# Designing a nanobody against a Gloeobacter gamma-glutamylcyclotransferase family protein

A glutamate on a helix of the target offers its negative charge to an approaching nanobody, with a leucine close by in a loop. The target is a gamma-glutamylcyclotransferase family protein from Gloeobacter, or possibly one domain of it. All structures and outcomes here come from computation, and real binding may differ.

Target sequence: MLFFWHAVDYLFVYGTLRRGEGNHPLLTGRTTFAGPASCHGFLYTVEDRYPVLRLDKSGPAVVGELYCPIDAARSQLFANLDRLEGVDEGLYQPEVLEQSSGSWLVYTAGPALVAYCQPENRIVGEDWCRYRIERSRLGQD

Starting nanobody: QVQLQESGGGLVQPGGSLRLSCAASGTLADLLVLGWYRQAPGKERELVASILSPGTTHYAESVEGRFTISRDNVKNTLYLQMNSLKPEDTAMYYCRDRESDSWGQGTQVTVSS

Predicted structure:
């Protein structure tokens, strides 16, 4: 274990790692699906390429999924996740939420992405997959 | 696949300055996250600075205040202005488009007393 957040019970994903999204294969063979889940906060679009989360206990439910790391794959999984999320680049930052089910790793807005956490970028309904589908239909993108 | 090419490296005395350039084959403005990385002999490649499309920048602690990343979307070029150079800045410097994981070939910076 390189970092304390590599020892969590679950990974909570809300964006491009969700089922059907482009980065989901990073979880394949390294985690088991633990179910749909939510946390509280606000979700923002980063130029419609991926979402970024700010946790806020007063915020709406953020739609997501839980995954349980497979022990044998844990080191490689978290190294790949930290790289994907640009932790060293200040894009996303790891946060650990203590929940009744156990500890959850969530990647939230880091210093470089916090500028996107503005009202004009808000994803109302806090569901990246629904937002992406609706944006695709409207723009036929 | 964007193609990237660095230039501007060289030998410089401690305290000196260099400006690195990274030319892109595609449209730089379409690239959301661009960065400069460096690799010293025997060490892993590390982030030096990154710049996002709206202009937000992030720097490694070791270079903050001394280096400035910028982009010129008209000239299609990413820059790294390096001031107050130290021997520990000696490395091969690479530019990268994060989303495509495209890297340049690198330009050597050597800071020697």
């Amino acid at each position: 274990m390189l970092f304390f957040w590599h020892a969590v019970d679950y990974l909570f994903v809300y964006g491009t790692l969700r089922r059907g999204e482009g980065n989901h294969p990073l979880l394949t063979g390294r985690t088991t699906f633990a179910g749909p889940a939510s946390c509280h906060g606000f979700l923002y679009t980063v130029e419609d390429r991926y979402p970024v989360l700010r946790l806020d206990k007063s915020g709406p439910a953020v739609v997501g999924e839980l995954y349980c790391p497979i022990d044998a794959a844990r080191s490689q999984l978290f190294a790949n996740l930290d790289r994907l999320e640009g932790v060293d680049e200040g894009l996303y930052q790891p946060e650990v939420l203590e929940q009744s089910s156990g500890s959850w790793l969530v990647y939230t807005a880091g210093p470089a992405l916090v500028a996107y956490c503005q009202p004009e970028n808000r994803i109302v309904g806090e569901d990246w997959c629904r937002y992406r589908i609706e944006r695709s239909r409207l723009g036929q993108d | 696949q964007v193609q990237l090419q660095e230039s501007g490296g060289g030998l410089v005395q401690p305290g000196g300055s260099l400006r690195l350039s990274c030319a892109a084959s595609g449209t730089l403005a379409d690239l959301l996250v661009l960065g400069w990385y460096r690799q010293a002999p025997g060490k892993e490649r590390e982030l030096v600075a990154s710049i996002l499309s709206p202009g937000t920048t992030h720097y490694a602690e070791s270079v903050e205040g001394r280096f400035t990343i910028s982009r010129d979307n008209v000239k299609n070029t990413l820059y790294l202005q390096m001031n107050s150079l130290k021997p520990e800045d000696t490395a091969m410097y690479y530019c990268r488009d994060r989303e495509s994981d495209s890297w340049g070939q690198g330009t050597q910076v050597t800071v020697s007393s």

Residues are numbered sequentially along each chain, without an antibody numbering scheme. The glutamate is the target's Glu89, which starts out in salt bridges with the binder's Arg96 and Arg98 and in a hydrogen bond with its Tyr37. Each design is compared with the baseline, the best design so far, which at first is the starting nanobody.

## Isoleucine in place of Leu32

The binder's Leu32, in CDR1, rests against the target's Val46, Glu47, Arg49 and Tyr50. What is the predicted effect of isoleucine here?

Neutral, so the baseline stays. Ile32 keeps Val46, Glu47 and Arg49 but loses Tyr50, while the binder's Ser53 gains a hydrogen bond to the target's Tyr116. The two side chains are equally large and similarly hydrophobic, and the loss and gain may cancel.

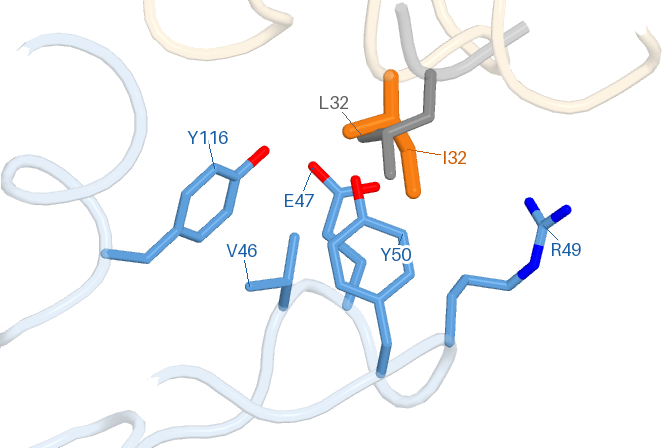
Isoleucine (new, orange) in place of Leu32 (old, gray), with the target's Val46, Glu47, Arg49, Tyr50 and Tyr116 in blue. Each close-up shows one of several predicted models, with close polar atoms joined by dashes; the discussion ignores those that don't recur across predictions.

## Tyrosine in place of Leu32

Tyrosine brings a ring and a hydroxyl to the patch Leu32 covers, from the target's Val46 to Tyr50. Would you keep it, cut it or be indifferent?

Cut it; predicted binding worsens. The complex cannot be modelled with confidence, leaving no contacts to interpret. One possibility is that the hydroxyl finds no room or no partner.

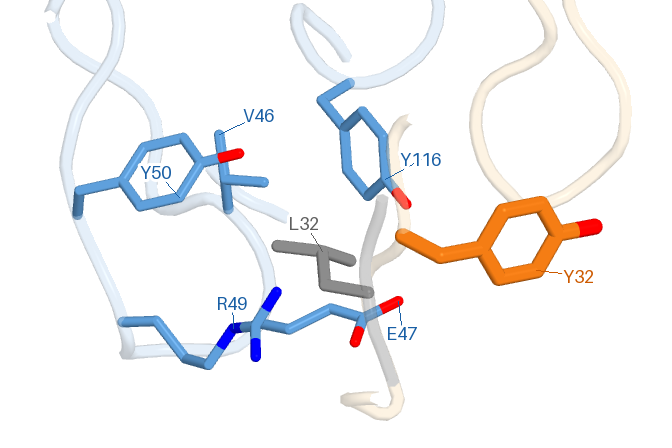
Tyrosine in place of Leu32, near the target's Val46, Glu47, Arg49 and Tyr50.

## Methionine in place of Leu32

What happens to affinity when unbranched methionine takes over Leu32's place against the same target patch?

Predicted affinity falls, and the binder's placement is uncertain. Hydrophobicity alone seems insufficient here, perhaps because a flexible chain pays more to settle into one shape.

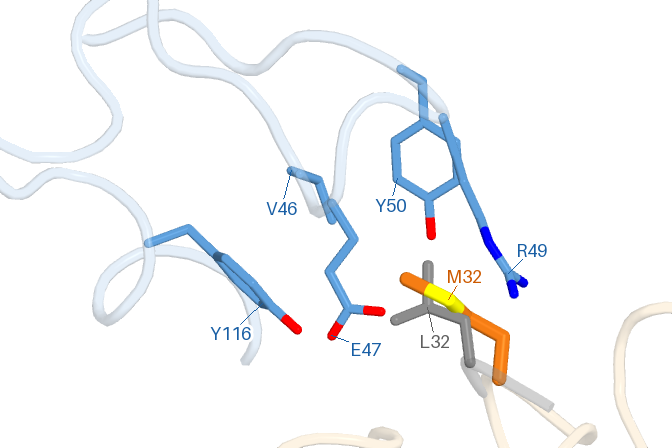
Methionine in place of Leu32, near the target's Val46, Glu47, Arg49 and Tyr50.

## Histidine in place of Arg98

Besides its salt bridge, the binder's Arg98 in CDR3 hydrogen bonds to the backbone of the target's Arg83 and Leu84 and lies against Glu89 and Leu91. What does histidine do to binding?

It weakens predicted binding, and no reliable arrangement emerges. Histidine is shorter and mostly uncharged, so it may give up arginine's polar bonds without supplying enough nonpolar contact in exchange.

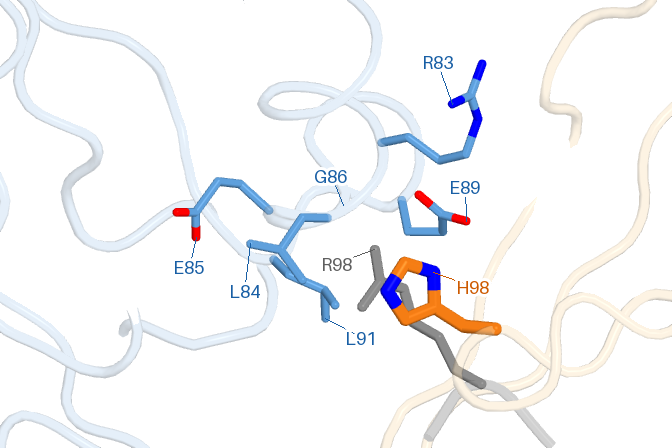
Histidine in place of Arg98, near the target's Arg83, Leu84, Glu89 and Leu91.

## Valine in place of Leu52

The binder's Leu52, in CDR2, sits against the target's Leu91, Ala112 and Leu113. Would passing over valine here mean missing a better binder?

No, it is predicted to bind about the same, and the baseline stands. Val52 only grazes those residues and Tyr116. The binder's Ser53 gains a backbone hydrogen bond with Tyr116 as Pro54 loses its packing there, and its Glu99 trades a salt bridge with the target's Arg49 for hydrogen bonding and packing with Tyr50. These adjustments may offset the shorter side chain.

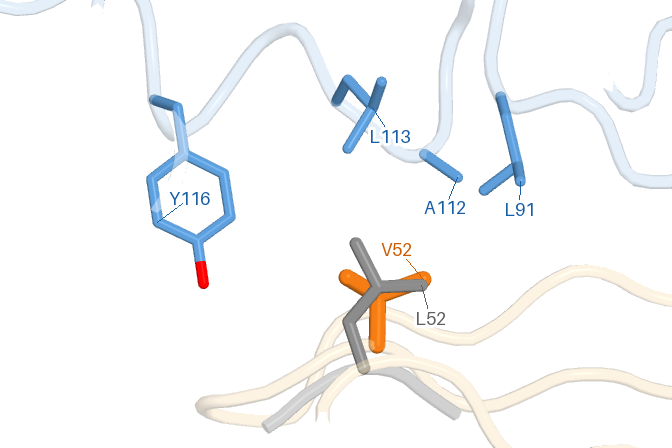
Valine in place of Leu52, near the target's Leu91, Ala112, Leu113 and Tyr116.

## Leucine in place of His58

The binder's His58, also in CDR2, leans on the target's Glu89 and Gly90. Is the effect of leucine positive, negative or neutral?

Negative, by prediction, with the docking left in doubt. A flat, polar ring probably suits this acidic stretch and its backbone better than a branched hydrocarbon does.

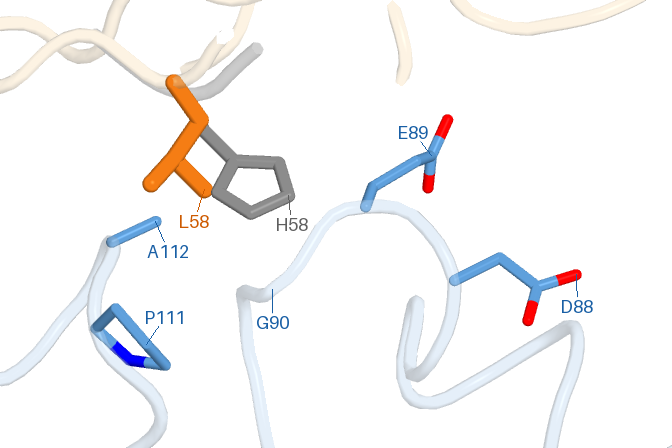
Leucine in place of His58, near the target's Asp88, Glu89 and Gly90.

## Glutamate in place of Leu31

The binder's Leu31, in CDR1, just brushes the target's Arg49. What is your call on glutamate: keep, cut or indifferent?

Cut; binding is expected to worsen, and there is no dependable model of the complex. A salt bridge with Arg49 sounds plausible, but the target's Glu47 could repel the new charge, or leucine may help shape the binder's loop. The contacts cannot decide the matter.

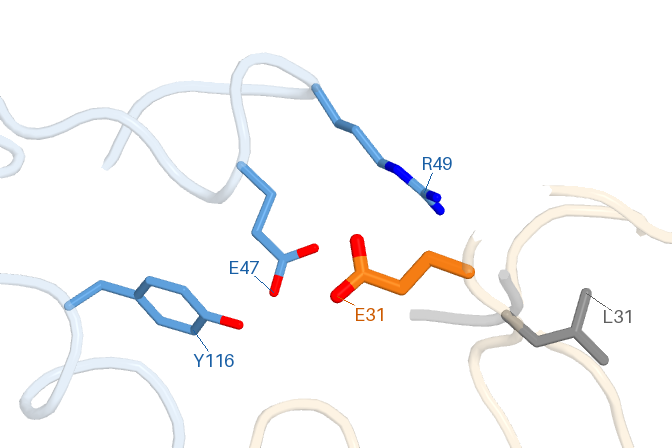
Glutamate in place of Leu31, laid onto the earlier design's pose near the target's Glu47, Arg49 and Tyr116.

## Phenylalanine in place of Leu32

Leu32 still lies on the target's Val46, Glu47, Arg49 and Tyr50. What happens to affinity with phenylalanine there?

Predicted affinity rises, and this design becomes the baseline. Phe32 meets the same residues, although the binder's Asp30 loses a backbone hydrogen bond with Arg49 and its Pro54 eases away from Tyr116. A broad, rigid ring may cover the patch more fully than leucine, isoleucine or methionine, without tyrosine's hydroxyl to accommodate.

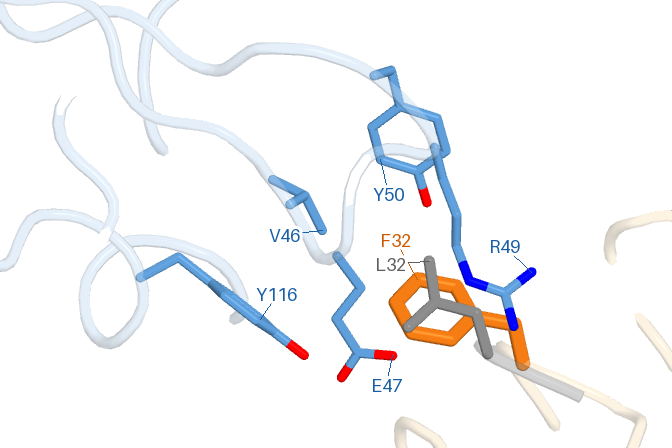
Phenylalanine in place of Leu32, near the target's Val46, Glu47, Arg49 and Tyr50.

## Phenylalanine in place of Arg98, alongside Phe32

The binder's Arg98 bonds to the target's Glu89 and the backbone of Arg83 and Leu84, and touches Leu91. What does phenylalanine do to binding?

It greatly weakens predicted binding, and the binder finds no convincing position. The ring cannot make arginine's salt bridge or hydrogen bonds, and in this design nothing appears to make up for them.

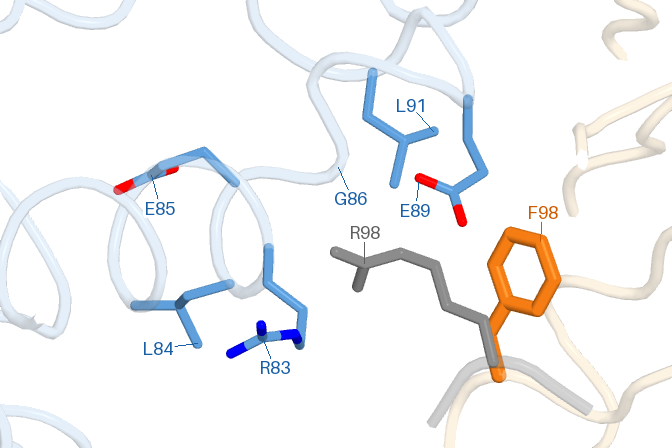
Phenylalanine in place of Arg98, laid onto the earlier design's pose near the target's Arg83, Leu84, Glu89 and Leu91.

## Methionine in place of Val33

The binder's Val33, in CDR1, contacts the target's Leu91. Would skipping methionine here cost us a better binder?

No, predicted binding is about level, so valine remains. Met33 still meets Leu91. In CDR2, Leu52 picks up the target's Tyr116, Pro54 picks up Glu47, and His58 trades Gly90 for Ala112. The longer chain seems to rearrange contacts without a net benefit.

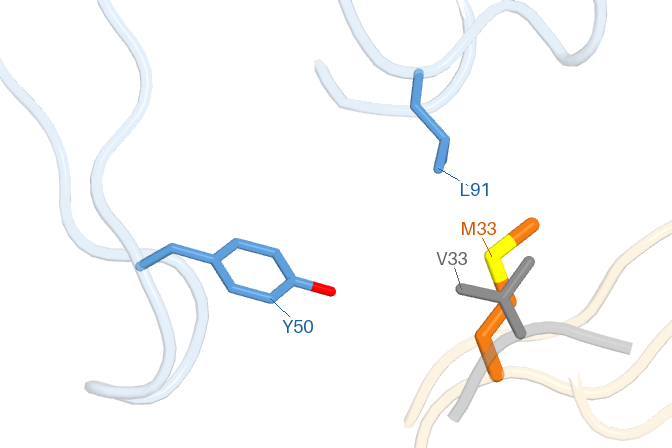
Methionine in place of Val33, near the target's Tyr50 and Leu91.

## Alanine in place of Leu52, alongside Phe32

In this baseline, the binder's Leu52 only skims the target's Leu91, Ala112, Leu113 and Tyr116. How would you sum up the effect of alanine?

Strongly negative in the prediction, with no trustworthy fit. Light contacts need not mean a dispensable residue. Leucine, or the valine tolerated earlier, may fill space or support CDR2 in a way a lone methyl group cannot.

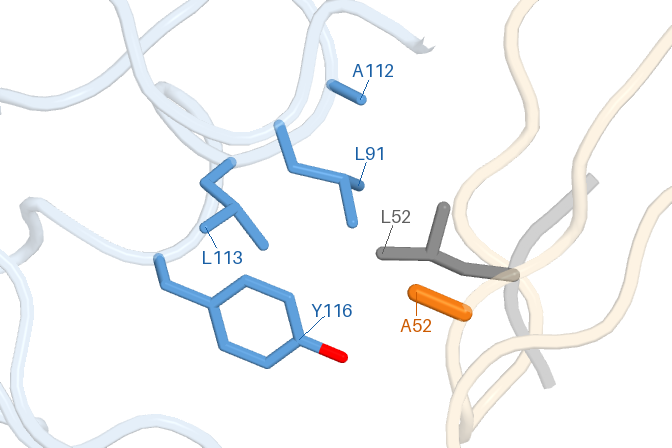
Alanine in place of Leu52, near the target's Leu91, Ala112, Leu113 and Tyr116.

## Isoleucine in place of Pro54

The binder's Pro54, in CDR2, makes only glancing contact with the target's Glu47 and Tyr116. Is isoleucine one to keep, cut or shrug at?

Keep it; predicted binding improves, and the baseline now carries Phe32 and Ile54. The new side chain settles against Tyr116. It probably reaches the aromatic ring more readily than compact proline, and removing proline's backbone constraint may also help.

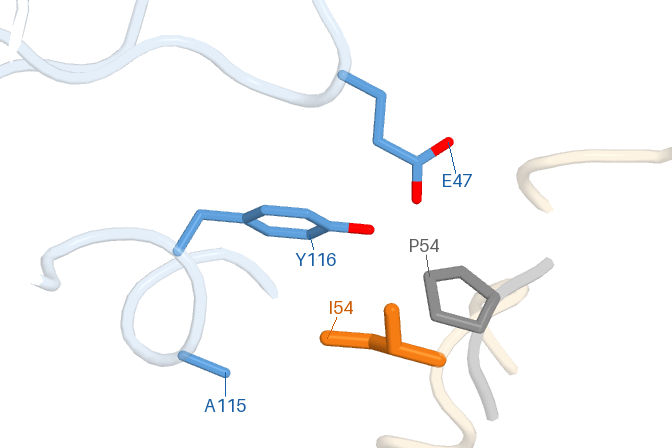
Isoleucine in place of Pro54, near the target's Glu47, Ala115 and Tyr116.

## Alanine in place of His58

The binder's His58 now hydrogen bonds to the backbone of the target's Asp88 while lying against Glu89 and Gly90. What happens to affinity with alanine?

Modelled affinity falls. Ala58 scarcely reaches Glu89, and the binder's Ser50 loses its hydrogen bond to that residue's backbone, though Val33 gains packing on the target's Leu91. Since leucine also fared worse, histidine's shape and hydrogen bonding seem to matter beyond mere bulk.

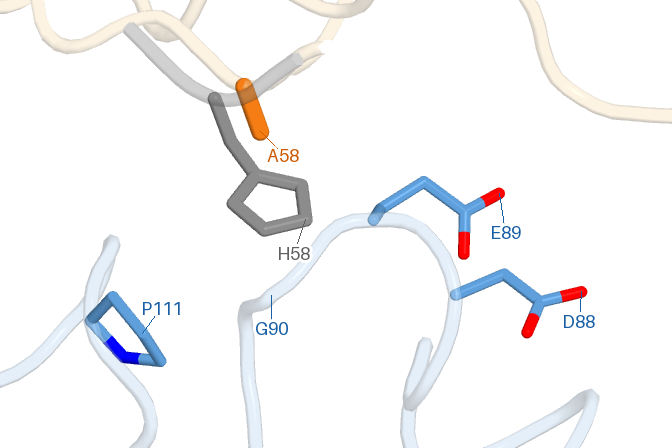
Alanine in place of His58, near the target's Asp88, Glu89 and Gly90.

## Phenylalanine in place of Arg98, alongside Phe32 and Ile54

The binder's Arg98 retains its salt bridge to the target's Glu89, its hydrogen bonds to the Arg83 and Leu84 backbone, and its contact with Leu91. What does phenylalanine do to binding here?

It greatly strengthens predicted binding, and Phe98 joins the baseline. The ring lies against Gly86, Glu89 and Leu91, and the binder's Val33 also closes onto Leu91. Glu89 still has a charged partner in the binder's Arg96.

The only difference from the earlier Phe98 design is Ile54. Its hold on the target's Tyr116 may steady the binder enough for the ring's packing to outweigh the lost polar bonds, although the contacts do not establish this. A verdict on a substitution belongs to the sequence in which it is tested.

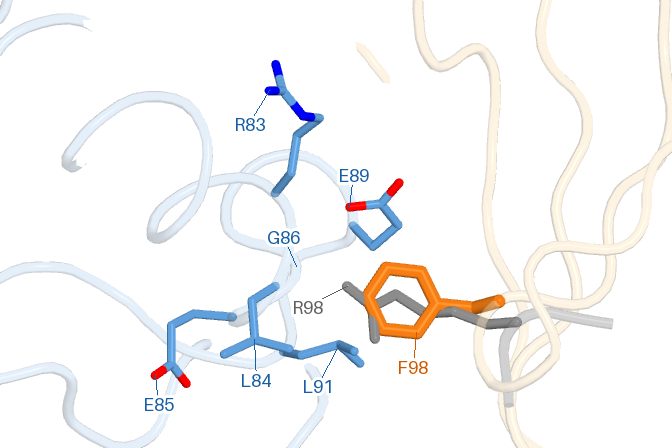
Phenylalanine in place of Arg98, near the target's Arg83, Leu84, Gly86, Glu89 and Leu91.

## Isoleucine in place of Val33

The binder's Val33 sits against the target's Leu91, and isoleucine is one carbon larger. Would leaving it out mean missing a better binder?

No, predicted binding declines. Ile33 still touches Leu91, so the contacts do not explain the drop. Its stiff, branched shape may be harder to fit than flexible methionine, though that was tested on a different baseline.

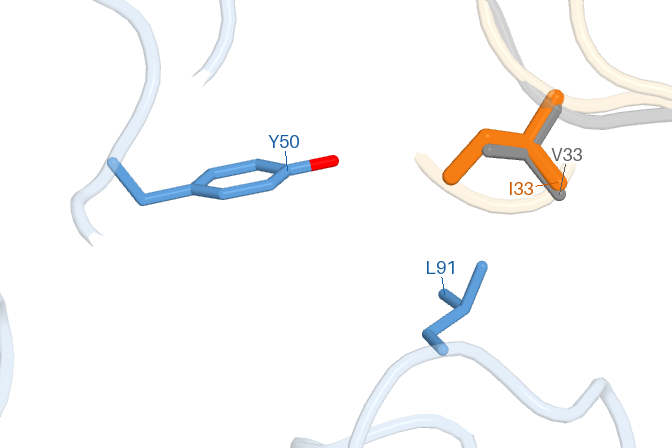
Isoleucine in place of Val33, near the target's Tyr50 and Leu91.

## Phenylalanine in place of Thr56

The binder's Thr56, in CDR2, rests on the target's Ala112. What effect does phenylalanine have?

Negative, according to the prediction. Phe56 keeps Ala112 and adds Pro111, so touching more of the target is no guarantee of improvement. The cause is unclear, but much of the ring may remain exposed to water, where threonine is more comfortable.

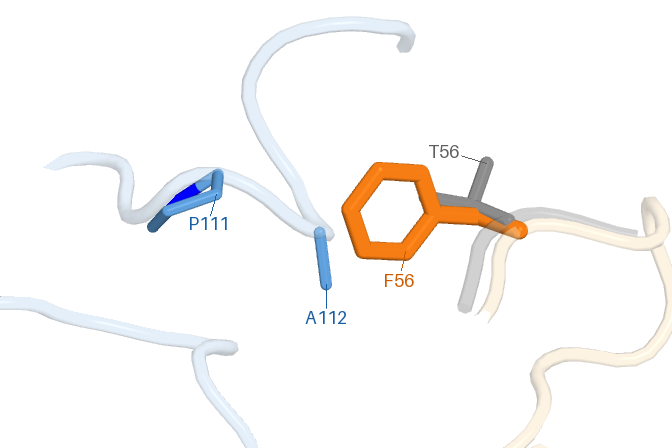
Phenylalanine in place of Thr56, near the target's Pro111 and Ala112.

## Alanine in place of Leu52, alongside Phe32, Ile54 and Phe98

The binder's Leu52 now presses on the target's Ala112. Is alanine a keep, a cut or a matter of indifference?

A cut; predicted binding worsens sharply. Ala52 hardly reaches Ala112. The binder's Phe32 gains contact with the target's Leu113, and its Ser53 and Thr56 form hydrogen bonds to Glu47 and the Ala112 backbone, respectively. These apparently cannot make up for the missing hydrophobic bulk.

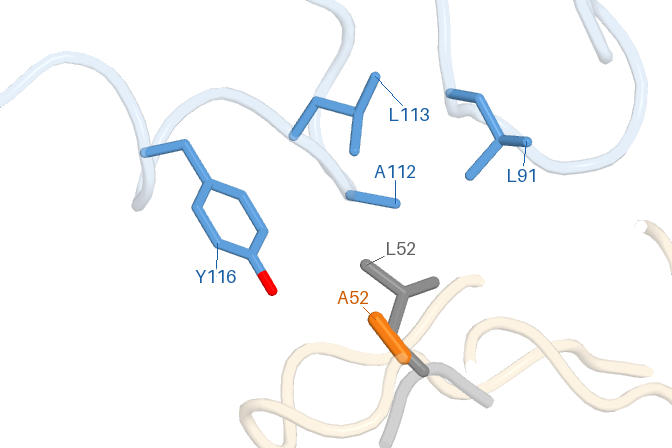
Alanine in place of Leu52, near the target's Leu91, Ala112, Leu113 and Tyr116.

## What this target wants from a binder

The best design carries Phe32, Ile54 and Phe98. It is predicted to bind far better than the starting nanobody, with a confidently modelled interface.

Final nanobody: QVQLQESGGGLVQPGGSLRLSCAASGTLADLFVLGWYRQAPGKERELVASILSIGTTHYAESVEGRFTISRDNVKNTLYLQMNSLKPEDTAMYYCRDFESDSWGQGTQVTVSS

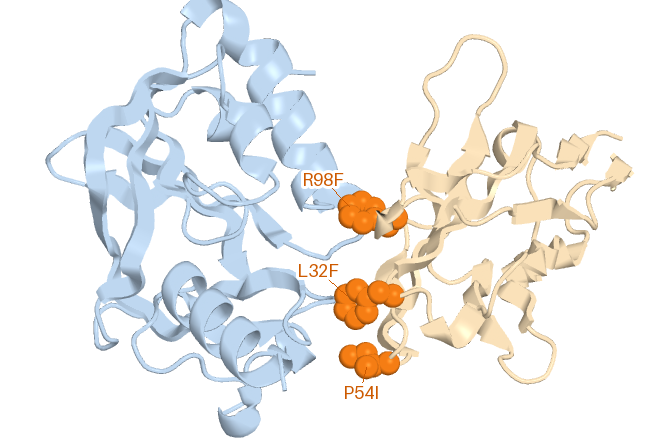
The whole final complex, with the target in pale blue, the binder in pale orange and the side chains that differ from the start as orange spheres.

The predictions favor a polar network around the target's Glu89. The binder's Arg96 supplies a salt bridge, Tyr37 and Ser50 supply hydrogen bonds, and His58 bonds to the neighboring Asp88 backbone. Of these, only His58 is tested by substitution, and it does better than leucine or alanine.

Around that network, the predictions favor well-fitted hydrophobic side chains on the binder. Phe32 covers the target's Val46, Glu47 and Arg49 and, in the final design, Tyr116, which Ile54 also meets. Phe98 and Val33 share the target's Leu91, while position 52 needs leucine, or perhaps valine, near Ala112.

They disfavor glutamate at binder position 31, tyrosine or methionine at 32, isoleucine at 33, alanine at 52, phenylalanine at 56 and histidine at 98. Phenylalanine at 98 is favored only in the design that already has Ile54, so those two are best carried together.